# Side-chain changes at a nanobody interface with a plasmid stabilization protein

Target, a plasmid stabilization protein from Candidatus Roizmanbacteria (possibly one domain of it): MNYKLFYHPRSLKFLSKIERKTFLDLVEKIDNLIIIPWKIKQEIKKLPTAKNSYRLRVGKIRVVFEINHQNKIIYILDIDYRGNIY

Starting binder, a 125-residue nanobody: QVQLQESGGGLVQPGGSLRLSCAASGLTDSILNMGWFRQAPGKEREFVAMIRAEDGSTDYADSVKGRFTISRDNGKNTVYLQMDSLKPEDTAVYYCAAFWYEYVPLGFVTIYKSWGQGTQVTVSS

Predicted structure:
């Protein structure tokens, strides 16, 4: 059963600012989140901020996402460099 | 639902030229963001060039700037990669790629991507 990936506008804004190579590499790695269980578990941490909230590490970039298992949707809520604030 | 078909690969001597083509077919009424990636044996896939749907602007990897030119047929989802002054290090399988956005409820966006099957380019003396 395939999950869908929905990107929040602020995540899309981050994606619009980065180099094209980095953009496509990052989006490809985010696509892999729909394949559960994740092969890259060590790059993913559960966050205390909300139920089913997680952080994916991609080099210096961090991706905050939430999973709605009932609707089979992964929400890509925020993307930022490590230590940066939008 | 978008299929990409590459053509134009082949064997060429250093300093030579090739022109790759990529045509998109399927359910697409929109102009797509399209580009080219390549993968040499034993290496990761790397970006080569891209042309944006919004304004037709182009981006190139540093290694190909000034030698490669991406272009699009006017109003169509057919793109070309003109490769001039080819070097042995340009040898790779070249993949066409396309991506586009679709709005979903609450202002969120879905990103769709499609990849071609690849066409071999070999630059050998």
């Amino acid at each position: 059963m395939n999950y869908k990936l929905f990107y929040h506008p602020r995540s899309l804004k981050f994606l619009s600012k980065i180099e094209r190579k980095t953009f496509l590499d990052l989006v490809e790695k985010i696509d892999n989140l729909i394949i559960i269980p994740w092969k890259i578990k060590q790059e993913i941490k559960k966050l205390p901020t909300a139920k089913n909230s997680y952080r994916l590490r991609v080099g210096k970039i961090r991706v905050v996402f939430e999973i709605n298992h009932q609707n089979k949707i992964i929400y890509i809520l925020d993307i930022d460099y490590r230590g940066n604030i939008y | 639902q978008v299929q990409l078909q590459e053509s134009g690969g082949g064997l060429v001597q250093p300093g030579g030229s090739l022109r790759l083509s990529c045509a998109a077919s399927g359910l697409t009424d929109s102009i797509l963001n399209m580009g080219w990636f390549r993968q040499a044996p034993g290496k990761e896939r790397e970006f080569v060039a891209m042309i944006r749907a919004e304004d037709g602007s182009t981006d190139y990897a540093d290694s190909v700037k000034g030698r490669f030119t991406i272009s699009r047929d006017n109003g169509k989802n057919t793109v070309y990669l003109q490769m001039d002054s080819l070097k042995p290090e340009d040898t790779a399988v070249y993949y066409c790629a396309a991506f586009w956005y679709e709005y979903v409820p609450l202002g969120f966006v879905t990103i769709y991507k499609s990849w071609g099957q690849g066409t071999q380019v070999t630059v050998s003396s």

The target site combined a strand surface (Phe6, Tyr7, Tyr75, Leu77) with a helical region bearing nonpolar Leu12, Phe23, Leu24 and Val27 beside basic Arg20 and Lys21. The binder's CDR3 reached both, while its CDR2 and framework met the helical region.

Nothing was measured in the lab: structures were predicted, and each effect was judged by computation. Each trial was compared with the parent, the best design up to that point. Residues are numbered sequentially along each chain.

## Trial 1: Gly107 to Ile, Phe108 to Ile

In CDR3, Gly107 grazed target Pro9, and Phe108 lay against target Phe6, Tyr7, His8, Tyr75 and Leu77. Predicted binding was far weaker, and the parent was kept. No reliable pose emerged. Isoleucine may have covered this aromatic patch poorly, or restricted a turn that glycine allowed.

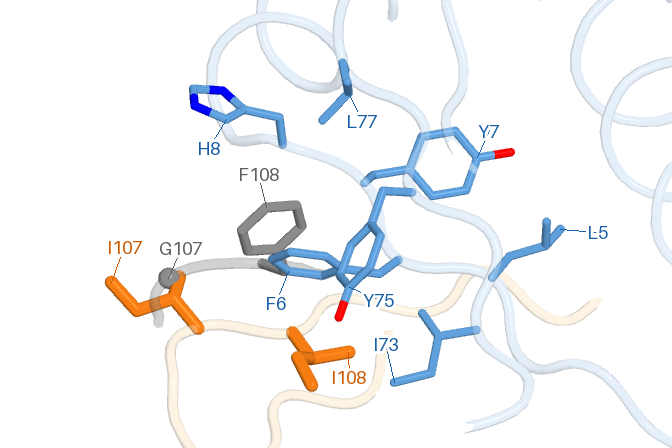
Phe108 to Ile and Gly107 to Ile near target Phe6, Tyr7 and Tyr75, with old side chains gray, new ones orange and target residues blue. Throughout, dashed lines are the polar contacts of just the one model drawn; the text counts only contacts that most of the models share.

## Trial 2: Phe108 to Trp, Val109 to Tyr

Next to Phe108, Val109 touched target Leu12 and formed a backbone-to-backbone hydrogen bond with target Tyr7. Predicted binding was essentially unchanged, so the parent stayed. Trp108 met the same five residues, and Tyr109 kept its contacts while adding target Pro9. Both positions apparently had room for larger rings.

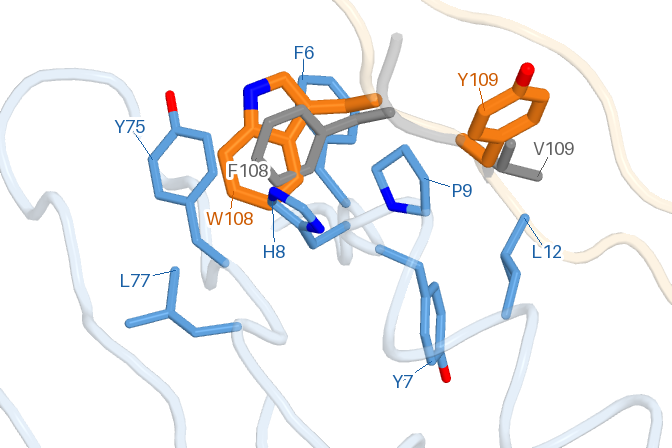
Phe108 to Trp and Val109 to Tyr with target Phe6, Tyr7, Pro9 and Leu12.

## Trial 3: Phe108 to Leu, Val109 to Pro

These changes replaced the ring on the aromatic patch and the residue paired with target Tyr7. Computed binding went down sharply, and both were dropped. The pose was uncertain. Proline has no backbone NH to donate and may have disrupted the pairing, compounding the loss of the ring.

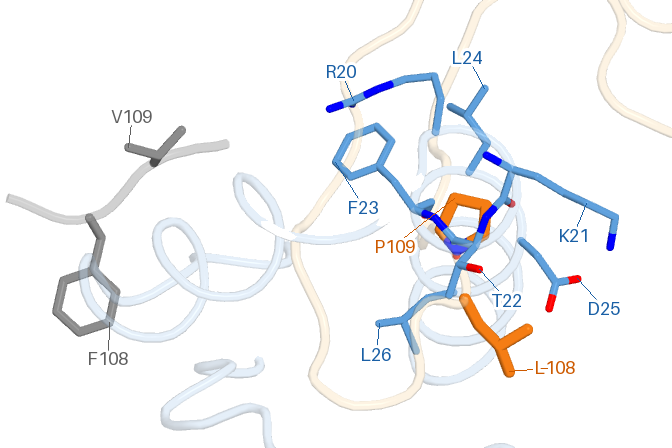
The variant with Phe108 to Leu and Val109 to Pro laid onto the parent's pose, with target Arg20, Phe23 and Leu24.

## Trial 4: Phe99 to Met, Phe108 to Ile

Phe99 in CDR3 rested on target Phe23 and Leu24, while Phe108 covered the strand surface. Predicted affinity was much lower, and the parent remained. The binder could not be placed with confidence, perhaps because both parts of the site had lost a flat, rigid partner.

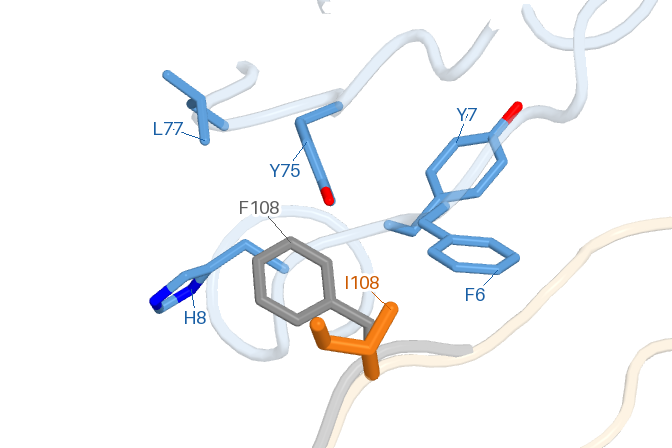
Phe108 to Ile beside target Phe6, Tyr7, His8, Tyr75 and Leu77.

## Trial 5: Arg52 to Gln, Ile111 to Phe

Arg52 in CDR2 sat near the like charge of target Arg20, and Ile111 in CDR3 touched target Tyr7 and Val27. The pair was predicted to weaken binding greatly and was discarded. No dependable pose resulted. Any relief of repulsion may have been outweighed by crowding at 111.

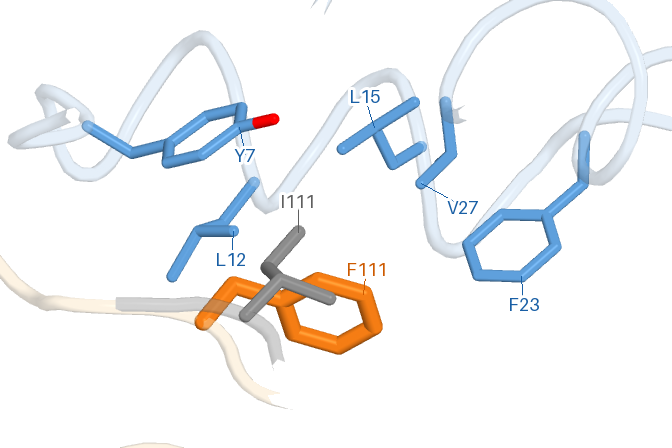
Ile111 to Phe among target Tyr7, Leu12, Phe23 and Val27.

## Trial 6: Arg52 to Gly, Phe108 to Leu, Lys113 to Asn

Besides Arg52 and Phe108, this trial altered CDR3's Lys113, which touched target Val27 and formed a salt bridge with target Asp31. Predicted binding was reduced, leaving the parent in place. The pose was unresolved, but losing the ring or the salt bridge could have contributed.

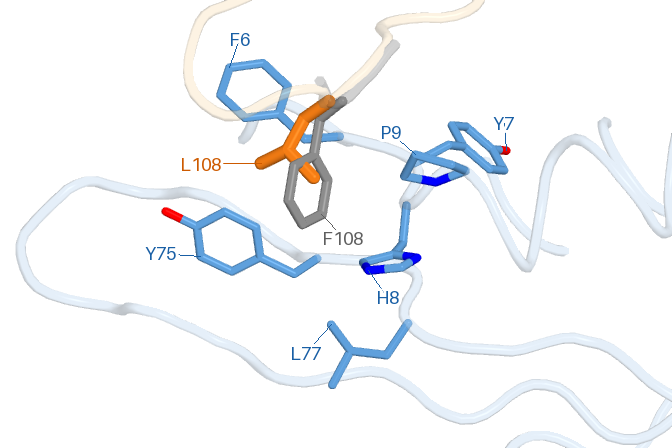
Phe108 to Leu beside target Phe6, Tyr7, His8 and Tyr75.

## Trial 7: Arg52 to Ile, Phe108 to Leu

Here the charge near target Arg20 and the ring on the strand surface were replaced, with Lys113 intact. Computed binding went down, and neither change was kept. Again the pose was uncertain. Losing the salt bridge was thus not needed for a decline, which left Leu108 a plausible shared cause.

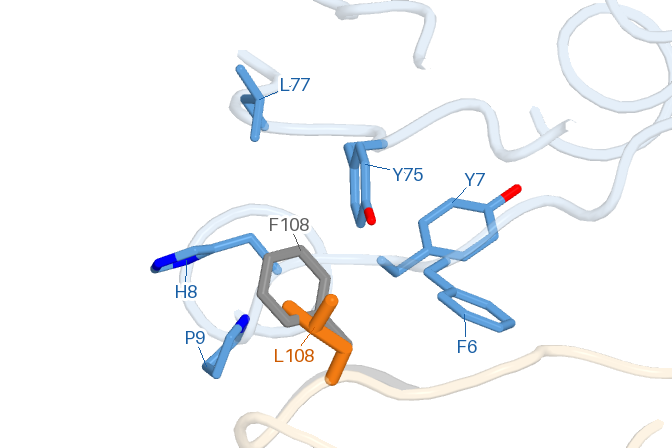
Phe108 to Leu with target Phe6, Tyr7, Tyr75 and Leu77.

## Trial 8: Tyr101 to Glu, Gly107 to Ile, Ile111 to Leu

In CDR3, Tyr101 lay on target Leu12, Gly107 skirted target Pro9, and Ile111 met target Tyr7 and Val27. Predicted affinity was far lower, and the parent stood. No convincing pose was found. A carboxylate would suit Leu12 poorly, although the other changes may also have mattered.

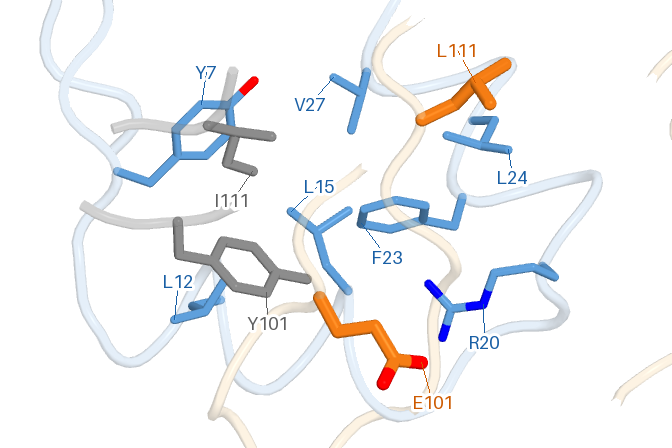
The variant with Ile111 to Leu and Tyr101 to Glu laid onto the parent's pose, with target Tyr7, Leu12 and Val27.

## Trial 9: Phe99 to Tyr, Glu102 to Thr, Val104 to Leu

Within CDR3, Phe99 touched target Phe23 and Leu24, Glu102 had no stable partner, and Val104 touched target Phe6. Predicted binding was improved, and this variant became the parent.

Tyr99 stayed on Phe23 and hydrogen-bonded to target Arg20, though it left Leu24. Leu104 still met Phe6, Thr102 made no lasting contact, and Phe108 lost target Leu77. A hydroxyl-bearing ring plausibly suited this boundary between nonpolar and charged surface, but its effect was not isolated.

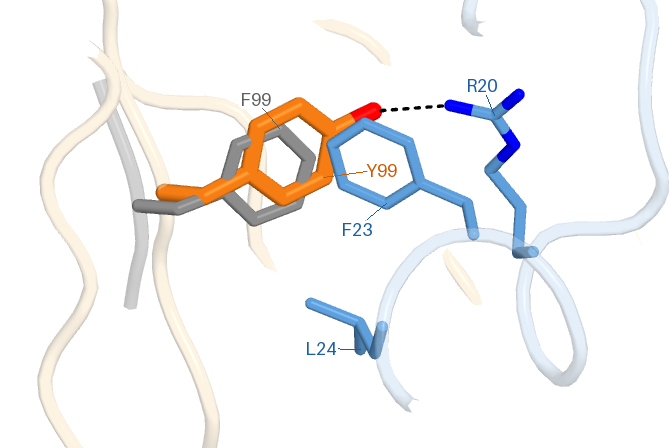
Phe99 to Tyr with target Arg20, Phe23 and Leu24.

## Trial 10: Ala53 to Trp, Leu104 to Val

Ala53 in CDR2 had no consistent target contact, and Leu104, here returned to valine, touched target Phe6. Predicted binding was much stronger, and both changes were carried forward.

Val104 remained on Phe6 and Trp53 found no steady partner, but the pose shifted. Leu32 in CDR1 now met target Leu12, Ser16 and Phe23. Tyr99 lost its hydrogen bond, and Ile111 and Lys113 left target Val27. The gain may have come indirectly, from seating CDR1 against the helices.

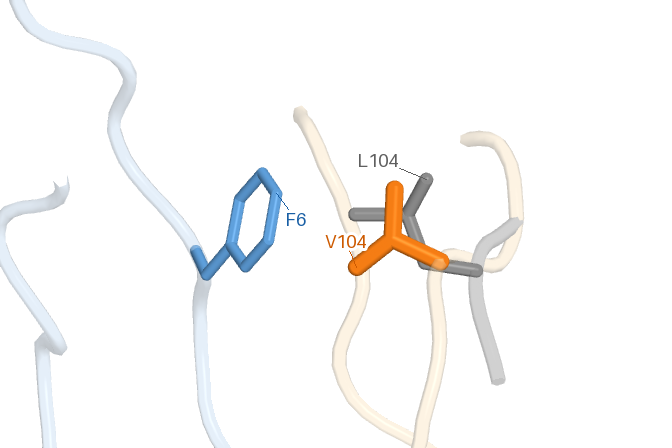
Leu104 to Val beside target Phe6.

## Trial 11: Leu32 to Ile, Asn33 to Asp, Val104 to Pro

Leu32 bridged target Leu12, Ser16 and Phe23, its CDR1 neighbor Asn33 touched Phe23, and Val104 met target Phe6. Computed binding fell steeply, and the parent was retained.

Ile32 reached only Leu12, Asp33 traded Phe23 for a salt bridge with target Arg20, and Pro104 kept Phe6. The new polar contacts, including hydrogen bonds from Arg52 and Asp59 to the target backbone, apparently could not make up for uncovering Phe23.

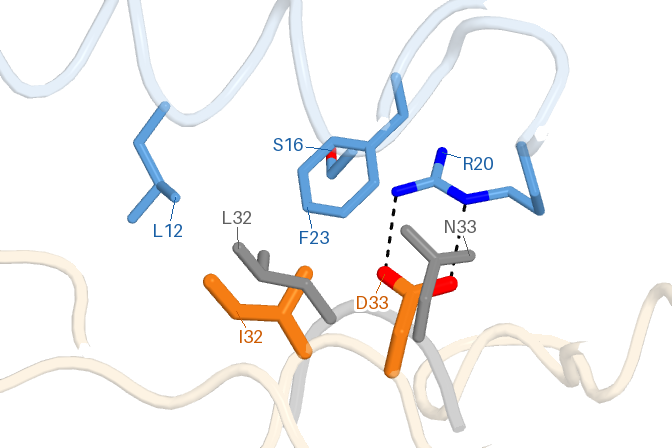
Leu32 to Ile and Asn33 to Asp with target Leu12, Ser16, Arg20 and Phe23.

## Trial 12: Leu32 to Trp, Tyr101 to Trp, Ile111 to Leu

Leu32 and Tyr101 both touched target Leu12, and Ile111 lay against target Tyr7. Predicted affinity was much lower, so the changes were set aside. Yet all three kept their partners, with Trp32 adding target Leu15 and Leu111 adding target Val27. The contacts did not explain the loss, though two tryptophans around Leu12 may have been a strained fit.

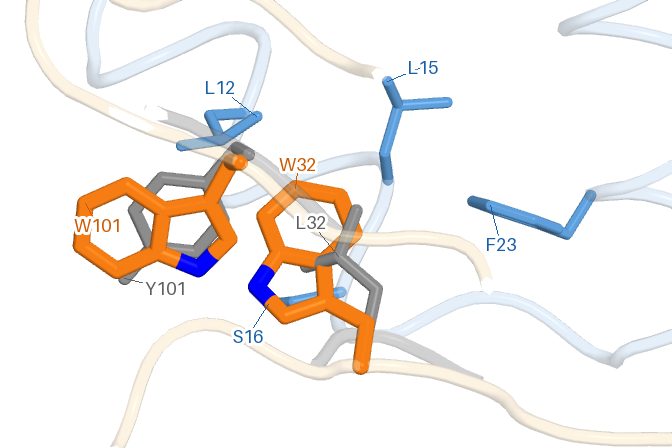
Leu32 to Trp and Tyr101 to Trp with target Leu12, Leu15, Ser16 and Phe23.

## Trial 13: Asp29 to Ser, Trp100 to Tyr

Neither Asp29 in CDR1 nor Trp100 in CDR3 touched the target consistently. The pair was predicted to strengthen binding and entered the parent. The new residues also lacked steady contacts, so the interface offered no direct explanation. An effect on loop shape was possible.

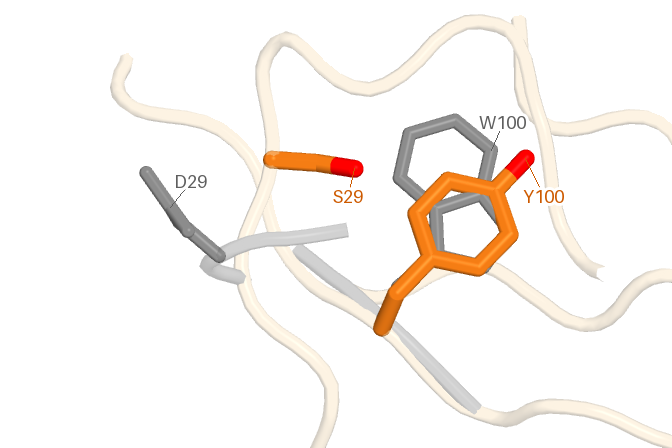
Asp29 to Ser and Trp100 to Tyr, with the old binder laid onto the new pose and no target residue close enough to draw.

## Trial 14: Asn33 to Tyr, Arg52 to Asn, Ile111 to Leu

Asn33 touched target Phe23, and Ile111 target Tyr7. Arg52 by now lay along target Lys17 and hydrogen-bonded to the backbone of Lys17 and Ile18. Predicted binding was weaker, and the parent was kept.

Tyr33 and Leu111 held their partners, and Leu111 added target Val27, but Asn52 bonded only to the backbone of target Ser16. Arginine's reach and multiple donors may have better suited this helix end.

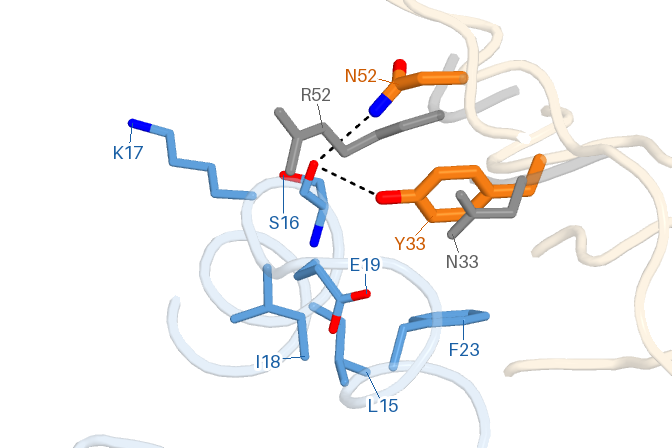
Asn33 to Tyr and Arg52 to Asn with target Ser16, Lys17, Ile18 and Phe23.

## Trial 15: Tyr99 to His, Phe108 to Met

In this parent, Tyr99 touched target Phe23 and Leu24, and Phe108 had all five original partners. Computed binding went down, and neither change was adopted. His99 lost Leu24 and Met108 lost target Leu77, while Glu54 gained a hydrogen bond to target Ser16. The same two contacts had lapsed in trial 9 despite its gain, so losing the large aromatic rings may have mattered more.

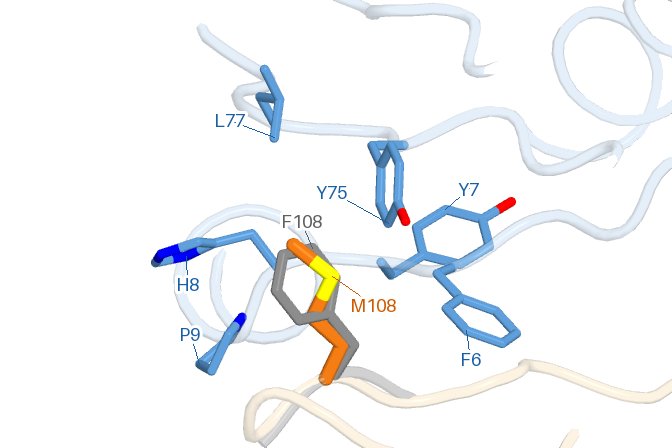
Phe108 to Met with target Phe6, Tyr7, Tyr75 and Leu77.

## Trial 16: Asp59 to Asn, Tyr101 to His, Val104 to Thr

Asp59 in CDR2 formed a salt bridge with target Arg20, close to the like charge of target Glu19. Tyr101 and Val104 touched target Leu12 and Phe6, respectively. Predicted binding was greatly reduced, and the parent remained.

Asn59 still touched Arg20 but without the salt bridge, and Phe108 lost target Leu77. His101 and Thr104 kept their nonpolar partners. Both the lost charge pair and the added polarity could have been costly.

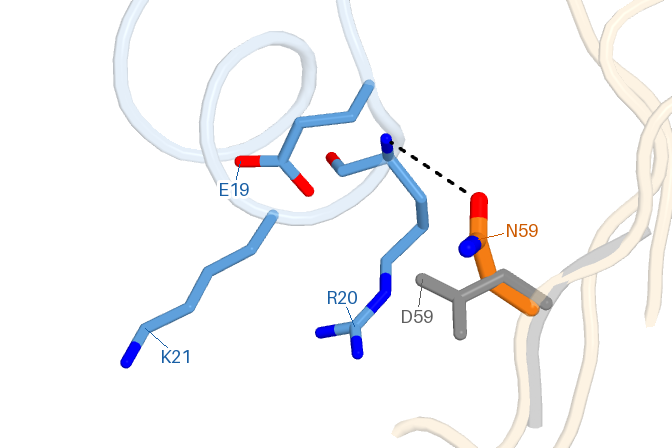
Asp59 to Asn with target Glu19, Arg20 and Lys21.

## Trial 17: Val104 to Gly, Thr110 to Val

Val104 rested on target Phe6, while Thr110, also in CDR3, only brushed target Leu5 and Phe6. Predicted affinity was about the same, and the parent was not replaced. Gly104 lost the contact, but Val110 and Pro105 both met Phe6, which suggested that neighbors could compensate.

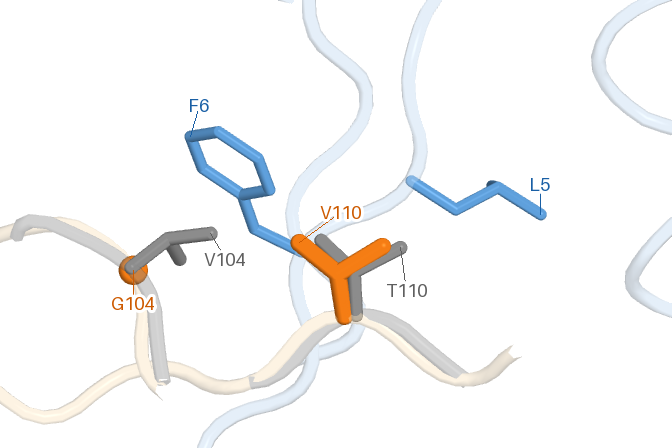
Thr110 to Val and Val104 to Gly with target Leu5 and Phe6.

## The final design

The best design came from trial 13, with a confidently modelled interface and far stronger predicted binding than the start. It carried Asp29 to Ser, Ala53 to Trp, Phe99 to Tyr, Trp100 to Tyr and Glu102 to Thr. Of these, only Tyr99 steadily touched the target.

Final sequence: QVQLQESGGGLVQPGGSLRLSCAASGLTSSILNMGWFRQAPGKEREFVAMIRWEDGSTDYADSVKGRFTISRDNGKNTVYLQMDSLKPEDTAVYYCAAYYYTYVPLGFVTIYKSWGQGTQVTVSS

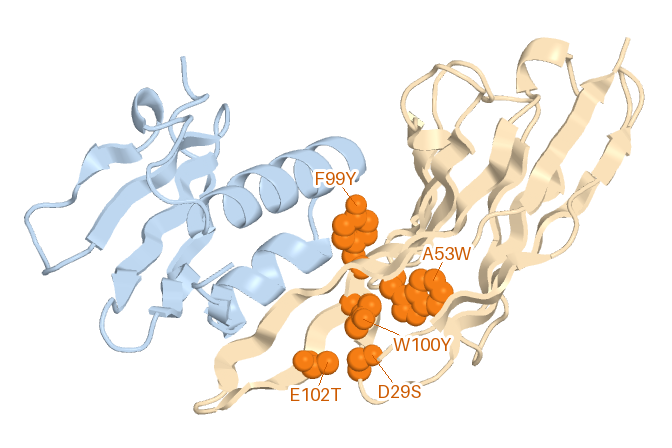
The final complex, with the target pale blue, the binder pale orange and side chains that differ from the start as orange spheres.

## What this target wants from a binder

Because changes came in groups, preferences at single positions remained inferences. On the strand surface, the predictions favored a large aromatic at binder position 108, Phe or Trp, with the backbone of 109 paired to target Tyr7. They tolerated several ways of covering target Phe6 with nonpolar side chains.

On the helices, they favored binder Leu32, Asn33, Tyr99 and Tyr101 over target Leu12, Phe23 and Leu24, supported by Phe37, Phe47 and Met50. At the polar edge, they favored Arg52 reaching the target backbone at Lys17 and Ile18, and acidic Asp59 opposite target Arg20.

The predictions argued against variants with nonaromatic residues at 108, proline at 109, isoleucine at 107, or replacements of Leu32, Tyr101 or Ile111. Extra contacts alone did not ensure higher predicted affinity, whereas every gain included changes outside the contact surface.